The target was a bacterial protein with a carboxymuconolactone decarboxylase-like domain. Its binding site was mostly helical, running from a largely hydrophobic patch near the N-terminus, past a tyrosine and a glutamate, to a stretch rich in basic residues. The binder was a 121-residue nanobody, numbered here sequentially along the chain.

Target sequence: MREVPERFLIFCERHPGLAAAYENLAAECRKAGPLGAKDQALAQLGVAVGAQVEGAVRSQARKALDTGLTPDEIRHAIMLSLTTIGFPRMMLALTWAEDLLVEN

Starting nanobody: QVQLQESGGGVVGPGGSLRLACAFSGRTEDLAISAWFRQTPGEERDFVAAILWSDGKASYGDFVEGRFTITRDNAKNTVNLQMNFLKPEDTADYYCAALDDDDYYGGFDYWGQGTQVTVSS

The predicted pose of the binder on its target:
Amino acid sequence: MREVPERFLIFCERHPGLAAAYENLAAECRKAGPLGAKDQALAQLGVAVGAQVEGAVRSQARKALDTGLTPDEIRHAIMLSLTTIGFPRMMLALTWAEDLLVEN
Amino acid sequence: QVQLQESGGGVVGPGGSLRLACAFSGRTEDLAISAWFRQTPGEERDFVAAILWSDGKASYGDFVEGRFTITRDNAKNTVNLQMNFLKPEDTADYYCAALDDDDYYGGFDYWGQGTQVTVSS
Repeated sequence: MREVPERFLIFCERHPGLAAAYENLAAECRKAGPLGAKDQALAQLGVAVGAQVEGAVRSQARKALDTGLTPDEIRHAIMLSLTTIGFPRMMLALTWAEDLLVEN
Repeated sequence: QVQLQESGGGVVGPGGSLRLACAFSGRTEDLAISAWFRQTPGEERDFVAAILWSDGKASYGDFVEGRFTITRDNAKNTVNLQMNFLKPEDTADYYCAALDDDDYYGGFDYWGQGTQVTVSS
């Protein structure tokens, strides 16, 4: 299977209006309310964890680190999902993010 | 931790050419896609072009119609946009953007500050 980045490139070529509209929508979501960058990153990480999509969890964890959130804060945000999605799904999300959260 | 800096913008007459550059610094080893978008005041962003870091395969927005070429220089950590046959409607702020090699989620992760292109008639 070809990598997701190549599929995205093909999507942008075939549907440049959708690619642009998606970026415009994302920008509007980010400015729609009062949350700062760290709070937005935590909220989006929580959504990604609940959706159980590996790439989304990894992407949102990386974005959270870029805001200055610590690895322990990011782990805590993922662990809060336990009572909503259960232990196996919460642990899977931790597993997906773990190599981004270690310093060695 | 990826920083993007655009350069090469300026003023040019219709039919002229400009070459924009986007320099990447910081943690760049995981980048998968770079792109250019543009925006005129009061309007939404338009997709201009995108390129894969792995093999240089490129895509373009409909309005480009063969006039622009996106390329990458991995040795210099830059992505360039050669813009030929410029028209007044190409006047905009041009932004470079980049996406990590993970799946695309929530839009492009990293953005530059923009560089102004003005095509005056």

All structures, and every rise or fall in binding, were computed and were not checked by experiment. Each step was made on the working design, the best so far, and compared with it.

The first step was D102E in CDR3, where the aspartate lay against target R58 and formed a salt bridge with it. The calculation had no real preference, so the aspartate stayed. The longer glutamate kept that bridge and also reached target R62, but the extra pairing brought no clear gain.

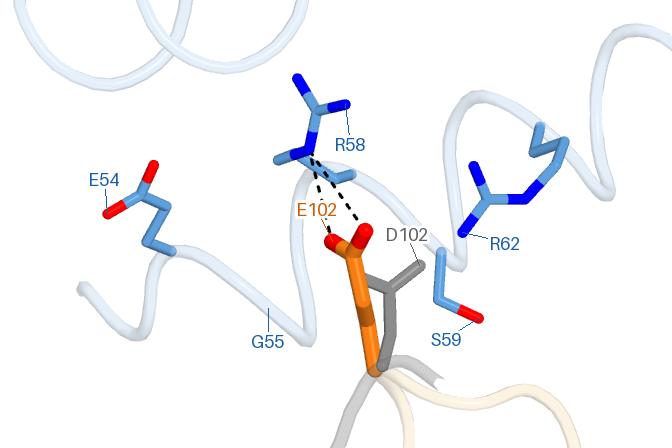
D102E near target R58 and R62, with the old side chain in gray, the new one in orange and target residues in blue. The close-ups each come from a single predicted structure, whose polar contacts are dashed; the text follows the consensus of the predictions, so the two can differ.

Step 2, I33W, replaced a CDR1 isoleucine that rested on target P5 and F8. The variant was a poorer predicted binder. It could not be placed reliably on the target, perhaps because an indole was too bulky for the space beside those rings.

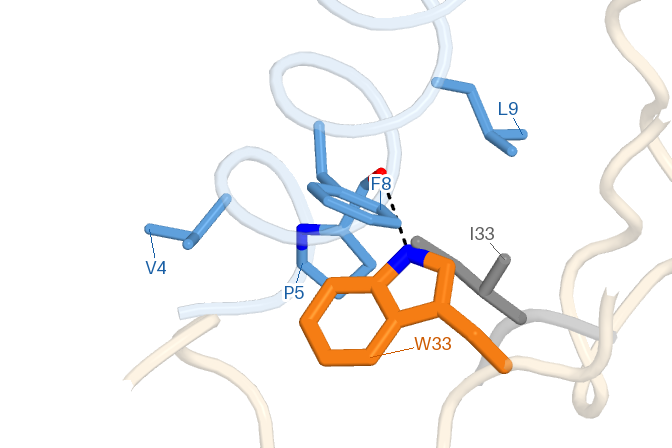
I33W with target V4, P5, F8 and L9.

Step 3 combined L52Q, D102N and F108W. In CDR2, L52 lay against target P5, E6 and L9. In CDR3, D102 paired with target R58, while F108 contacted target F8 and E23 and hydrogen-bonded to E23 through the backbone. The set was disfavored by the calculation and gave no dependable complex. Disturbing either hydrophobic contact could have been costly, but the swaps could not be separated.

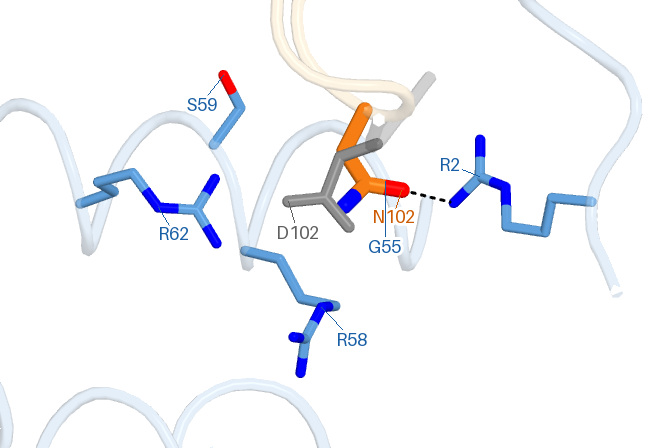
D102N with target G55, R58, S59 and R62.

Step 4 brought I51V, S59K and Y105M. In CDR2, I51 only grazed target L9, while the binder's S59 hydrogen-bonded to the backbone of that leucine and lay against it and target E13. Y105, in CDR3, contacted target V53 and A56 and made a backbone hydrogen bond to target K63. The result was level by the score and was not kept. The valine still grazed L9, the lysine traded the hydrogen bond for a salt bridge with E13, and the methionine retained only A56. Gains and losses may have cancelled.

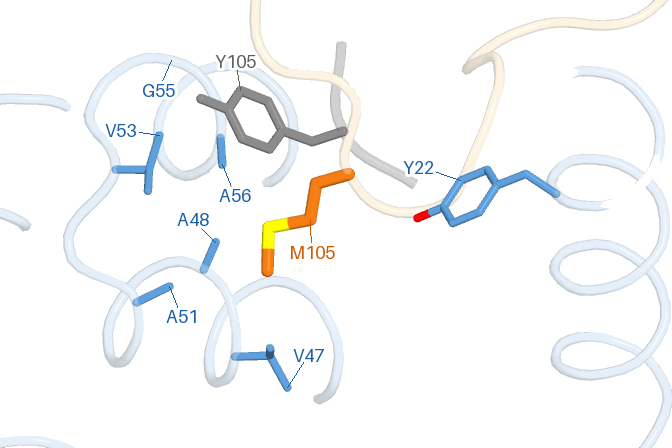
Y105M with target Y22, V53, G55 and A56.

Step 5 paired L52R with D55E in CDR2. The leucine sat on target P5, E6 and L9, whereas the aspartate had no lasting contact. This design was inferior by the score, and its position on the target was uncertain. A charged arginine on a largely nonpolar patch seemed the likelier cause, though it was not tried alone.

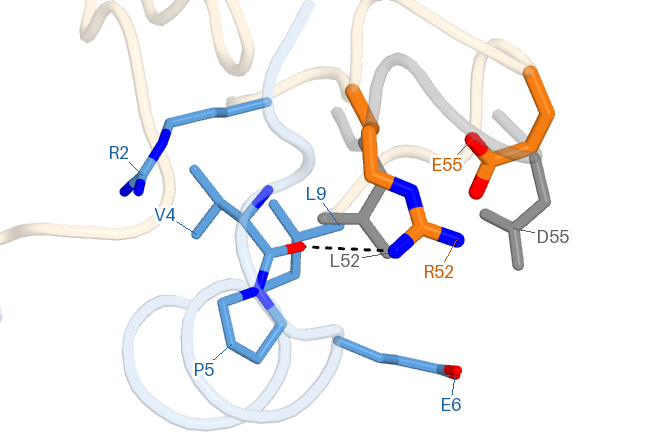
L52R and D55E with target P5, E6 and L9.

In step 6, L52W changed the same leucine, and Y105Q replaced the tyrosine beside target V53 and A56. The pair was strongly disfavored by the calculation, with no reliable arrangement to inspect. Polar, charged and bulky replacements for L52 had now all appeared in poorer designs. That suggested a need for a medium-sized aliphatic side chain, although each had come with other swaps.

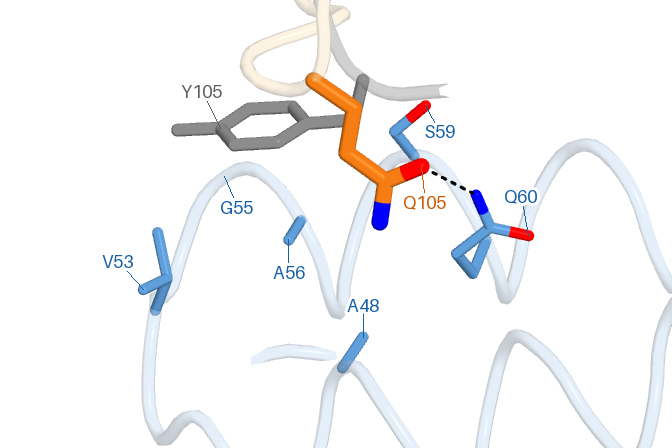
Y105Q with target V53, A56, S59 and Q60.

Step 7 combined R27I and D102N, removing a CDR1 arginine that sat near the like charge of target R62 and the aspartate that paired with target R58. Predicted binding was about the same, and the working design stood. The isoleucine found no stable contact, the asparagine only brushed target G55, S59 and R62, and the binder's Y110 lost its hydrogen bond to target D66. Relief of repulsion may have offset the lost salt bridge, or neither may have mattered much.

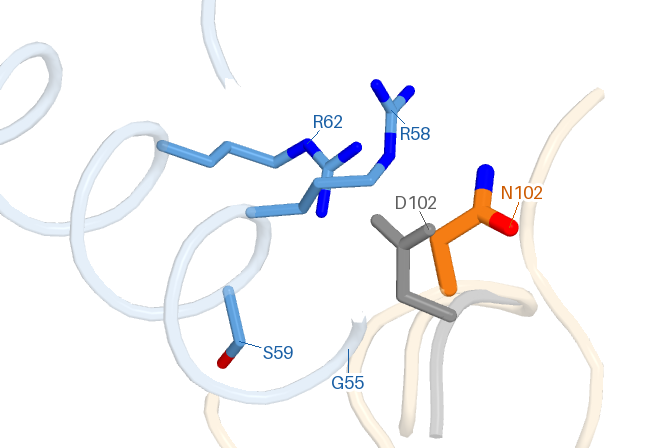
D102N with target G55, R58, S59 and R62.

Step 8 was G107P, at a CDR3 glycine in only glancing contact with target Y22, E23 and K63. The variant was a better predicted binder and became the working design. The proline ring settled against target Y22 and A26. Elsewhere, the binder's D30 gained a salt bridge to target R62 and its D100 a hydrogen bond to target S59, while residues 104 to 106 of the loop gave up some contacts. Proline probably helped by adding nonpolar surface where glycine offered almost none, and perhaps by stiffening the loop.

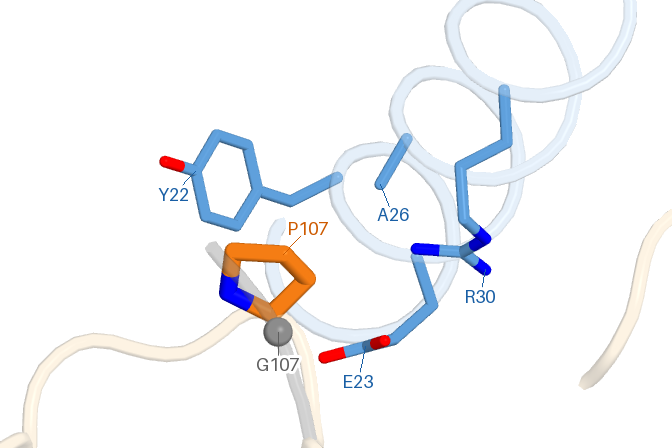
G107P with target Y22, E23, A26 and R30.

Step 9 joined A32G to D102E. In the new working design, A32 of CDR1 had no consistent contact, while D102 lay against target G55, R58 and S59 and paired with target R58 and R62. The calculation favored the combination, and both swaps were carried forward. The glycine just brushed target V4, and the glutamate added a salt bridge to target R2 while keeping those to R58 and R62. Its reach may have suited the arginine cluster, but D102E alone had made little difference earlier, so the glycine or the presence of P107 could also have mattered.

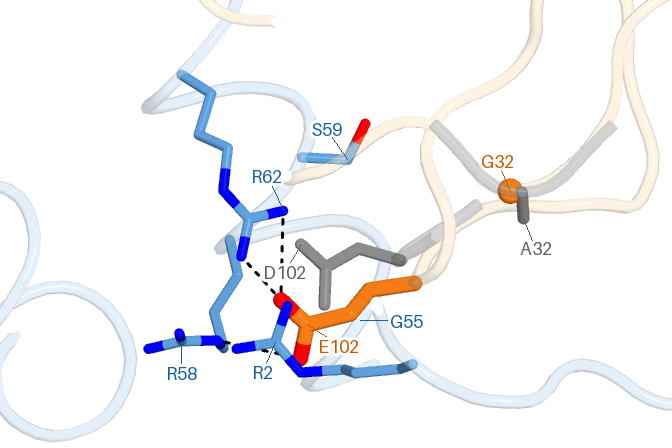
D102E and A32G with target R2, G55, R58 and R62.

Step 10, E102W, replaced the glutamate that now bridged target R2, R58 and R62. The two designs were comparable by the score, and the glutamate stayed. Tryptophan lost the salt bridges but lay against target R2, E54, G55 and R58. Aromatic rings can pack well on arginine side chains, which may have compensated, so a negative charge did not appear essential here.

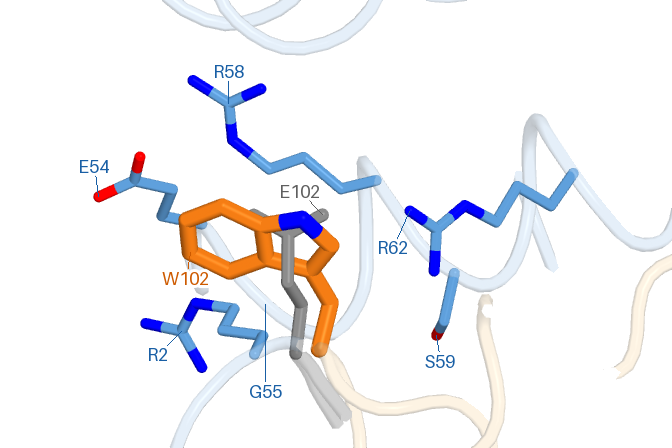
E102W with target R2, E54, G55 and R58.

Step 11 made D30R in CDR1, with D101L and Y104L in CDR3. D30 formed salt bridges with target R2 and R62, D101 paired with R2 and hydrogen-bonded to its backbone, and Y104 rested on target V4 and P5. The result was a much poorer predicted binder. The new arginine lay against the like charge of R62, L101 made no lasting contact, and L104 kept only V4. Removing acids and adding a positive charge at a basic surface plausibly hurt, as might the loss of the aromatic ring.

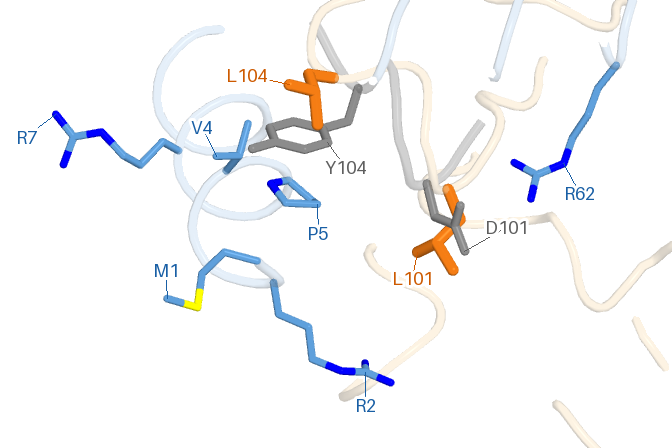
Y104L and D101L with target R2, V4, P5 and R7.

Step 12 introduced S59R and E102R, replacing the serine bonded to the backbone of target L9 and the glutamate among target R2, R58 and R62. The calculation disfavored this design. The binder's R59 lost the hydrogen bond but contacted target L9, I10 and E13, forming a salt bridge with the last. Its R102 faced the positive charges of target R58 and R62. That repulsion was a likely contributor, though the serine swap may have shared the cost.

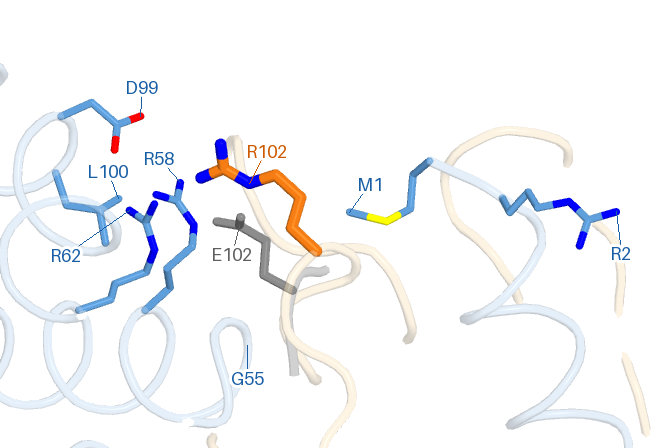
E102R with target R2, G55, R58 and R62.

Step 13 was S59N alone, again changing the binder's serine beside target L9 and E13. It was far inferior by the score. Asparagine still touched both residues, but hydrogen-bonded to E13 instead of the L9 backbone. The serine's bond may have been valuable, yet lysine had also lost it in step 4 without a net penalty, perhaps helped by its salt bridge or the accompanying swaps. The contacts did not fully explain so large a drop.

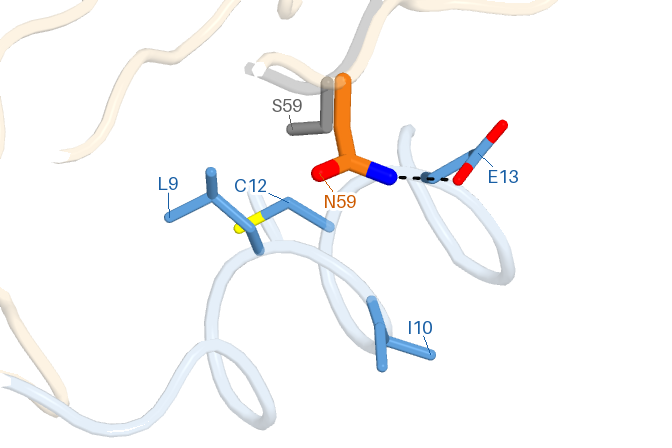
S59N with target L9, I10, C12 and E13.

Step 14 combined I51T, A58L and Y110W. The two CDR2 residues only skimmed target L9, while Y110 in CDR3 lay against target K63 and hydrogen-bonded to target D66. The design was heavily disfavored by the calculation. The threonine and leucine remained at the margin of the interface, and the tryptophan lost the D66 bond and only grazed K63. The missing hydroxyl may have mattered, but that bond had also vanished in step 7 at no net cost, so the CDR2 swaps remained suspects too.

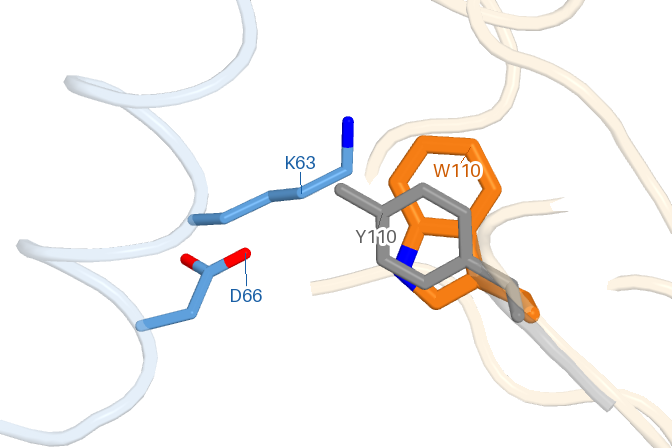
Y110W with target K63 and D66.

Step 15 made E102D and P107A, shortening the glutamate at the target's arginine cluster and replacing the proline on target Y22 and A26. This was a far poorer predicted binder. The aspartate still paired with target R58 and R62 but no longer reached R2, and the alanine touched Y22 but not A26. Since the proline had helped on its own and position 102 had accepted several side chains, losing the ring was probably the larger cost.

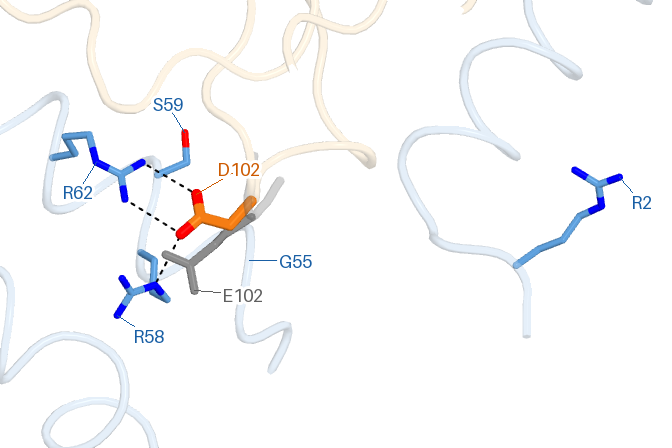
E102D with target R2, G55, R58 and R62.

Step 16 brought D30Y, D101E and G106S. D30 paired with target R2 and R62, D101 bonded to R2, and G106 in CDR3 lightly touched target F8, Y22 and E23. The variant was superior by the score, and all three swaps were kept. The tyrosine lay against R62, the glutamate only grazed R2, and the serine brushed Y22, while the binder's Y105 gained a backbone hydrogen bond to Y22. That bond or the ring on the arginine may have helped, but salt bridges were lost, and the contacts did not clearly account for the gain.

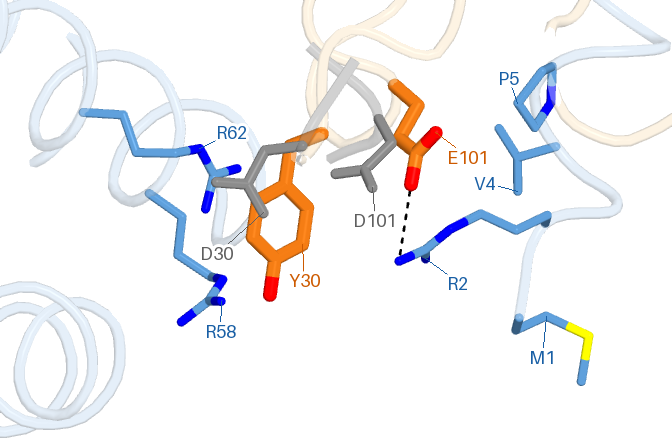
D101E and D30Y with target R2, V4, P5 and R62.

This design was the best of the run, carrying D30Y, A32G, D101E, D102E, G106S and G107P. It was a far better predicted binder than the starting nanobody, and its interface was modelled with confidence.

Final nanobody: QVQLQESGGGVVGPGGSLRLACAFSGRTEYLGISAWFRQTPGEERDFVAAILWSDGKASYGDFVEGRFTITRDNAKNTVNLQMNFLKPEDTADYYCAALDEEDYYSPFDYWGQGTQVTVSS

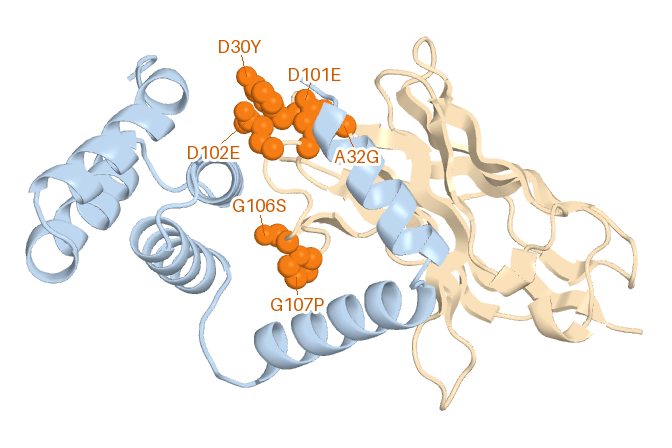
The final complex, with the target in pale blue, the binder in pale orange and the side chains that differ from the start as orange spheres.

For this target, the predictions favored nonpolar cover over target F8 and L9, supplied by the binder's I33, L52, L99, Y104 and F108, and a proline at binder position 107 against target Y22 and A26, the only swap that helped on its own. They favored keeping the small serine at binder position 59, bonded to the backbone of target L9. At target R58 and R62 they favored acidic or aromatic partners, here D100, E102 and Y30. Binder residues D109 and Y110 met target K63 and D66, and framework residues F37, E44, R45, F47 and W111 covered target C12, P16, E23 and N24, although the framework was never varied.

The clearest things to avoid were tryptophan at binder position 33 and asparagine at 59. Replacing L52 or P107, or facing the target's arginines with arginine at binder position 30 or 102, also went with poorer predicted binding, though only in combined swaps. An added salt bridge alone was no guarantee of a better prediction.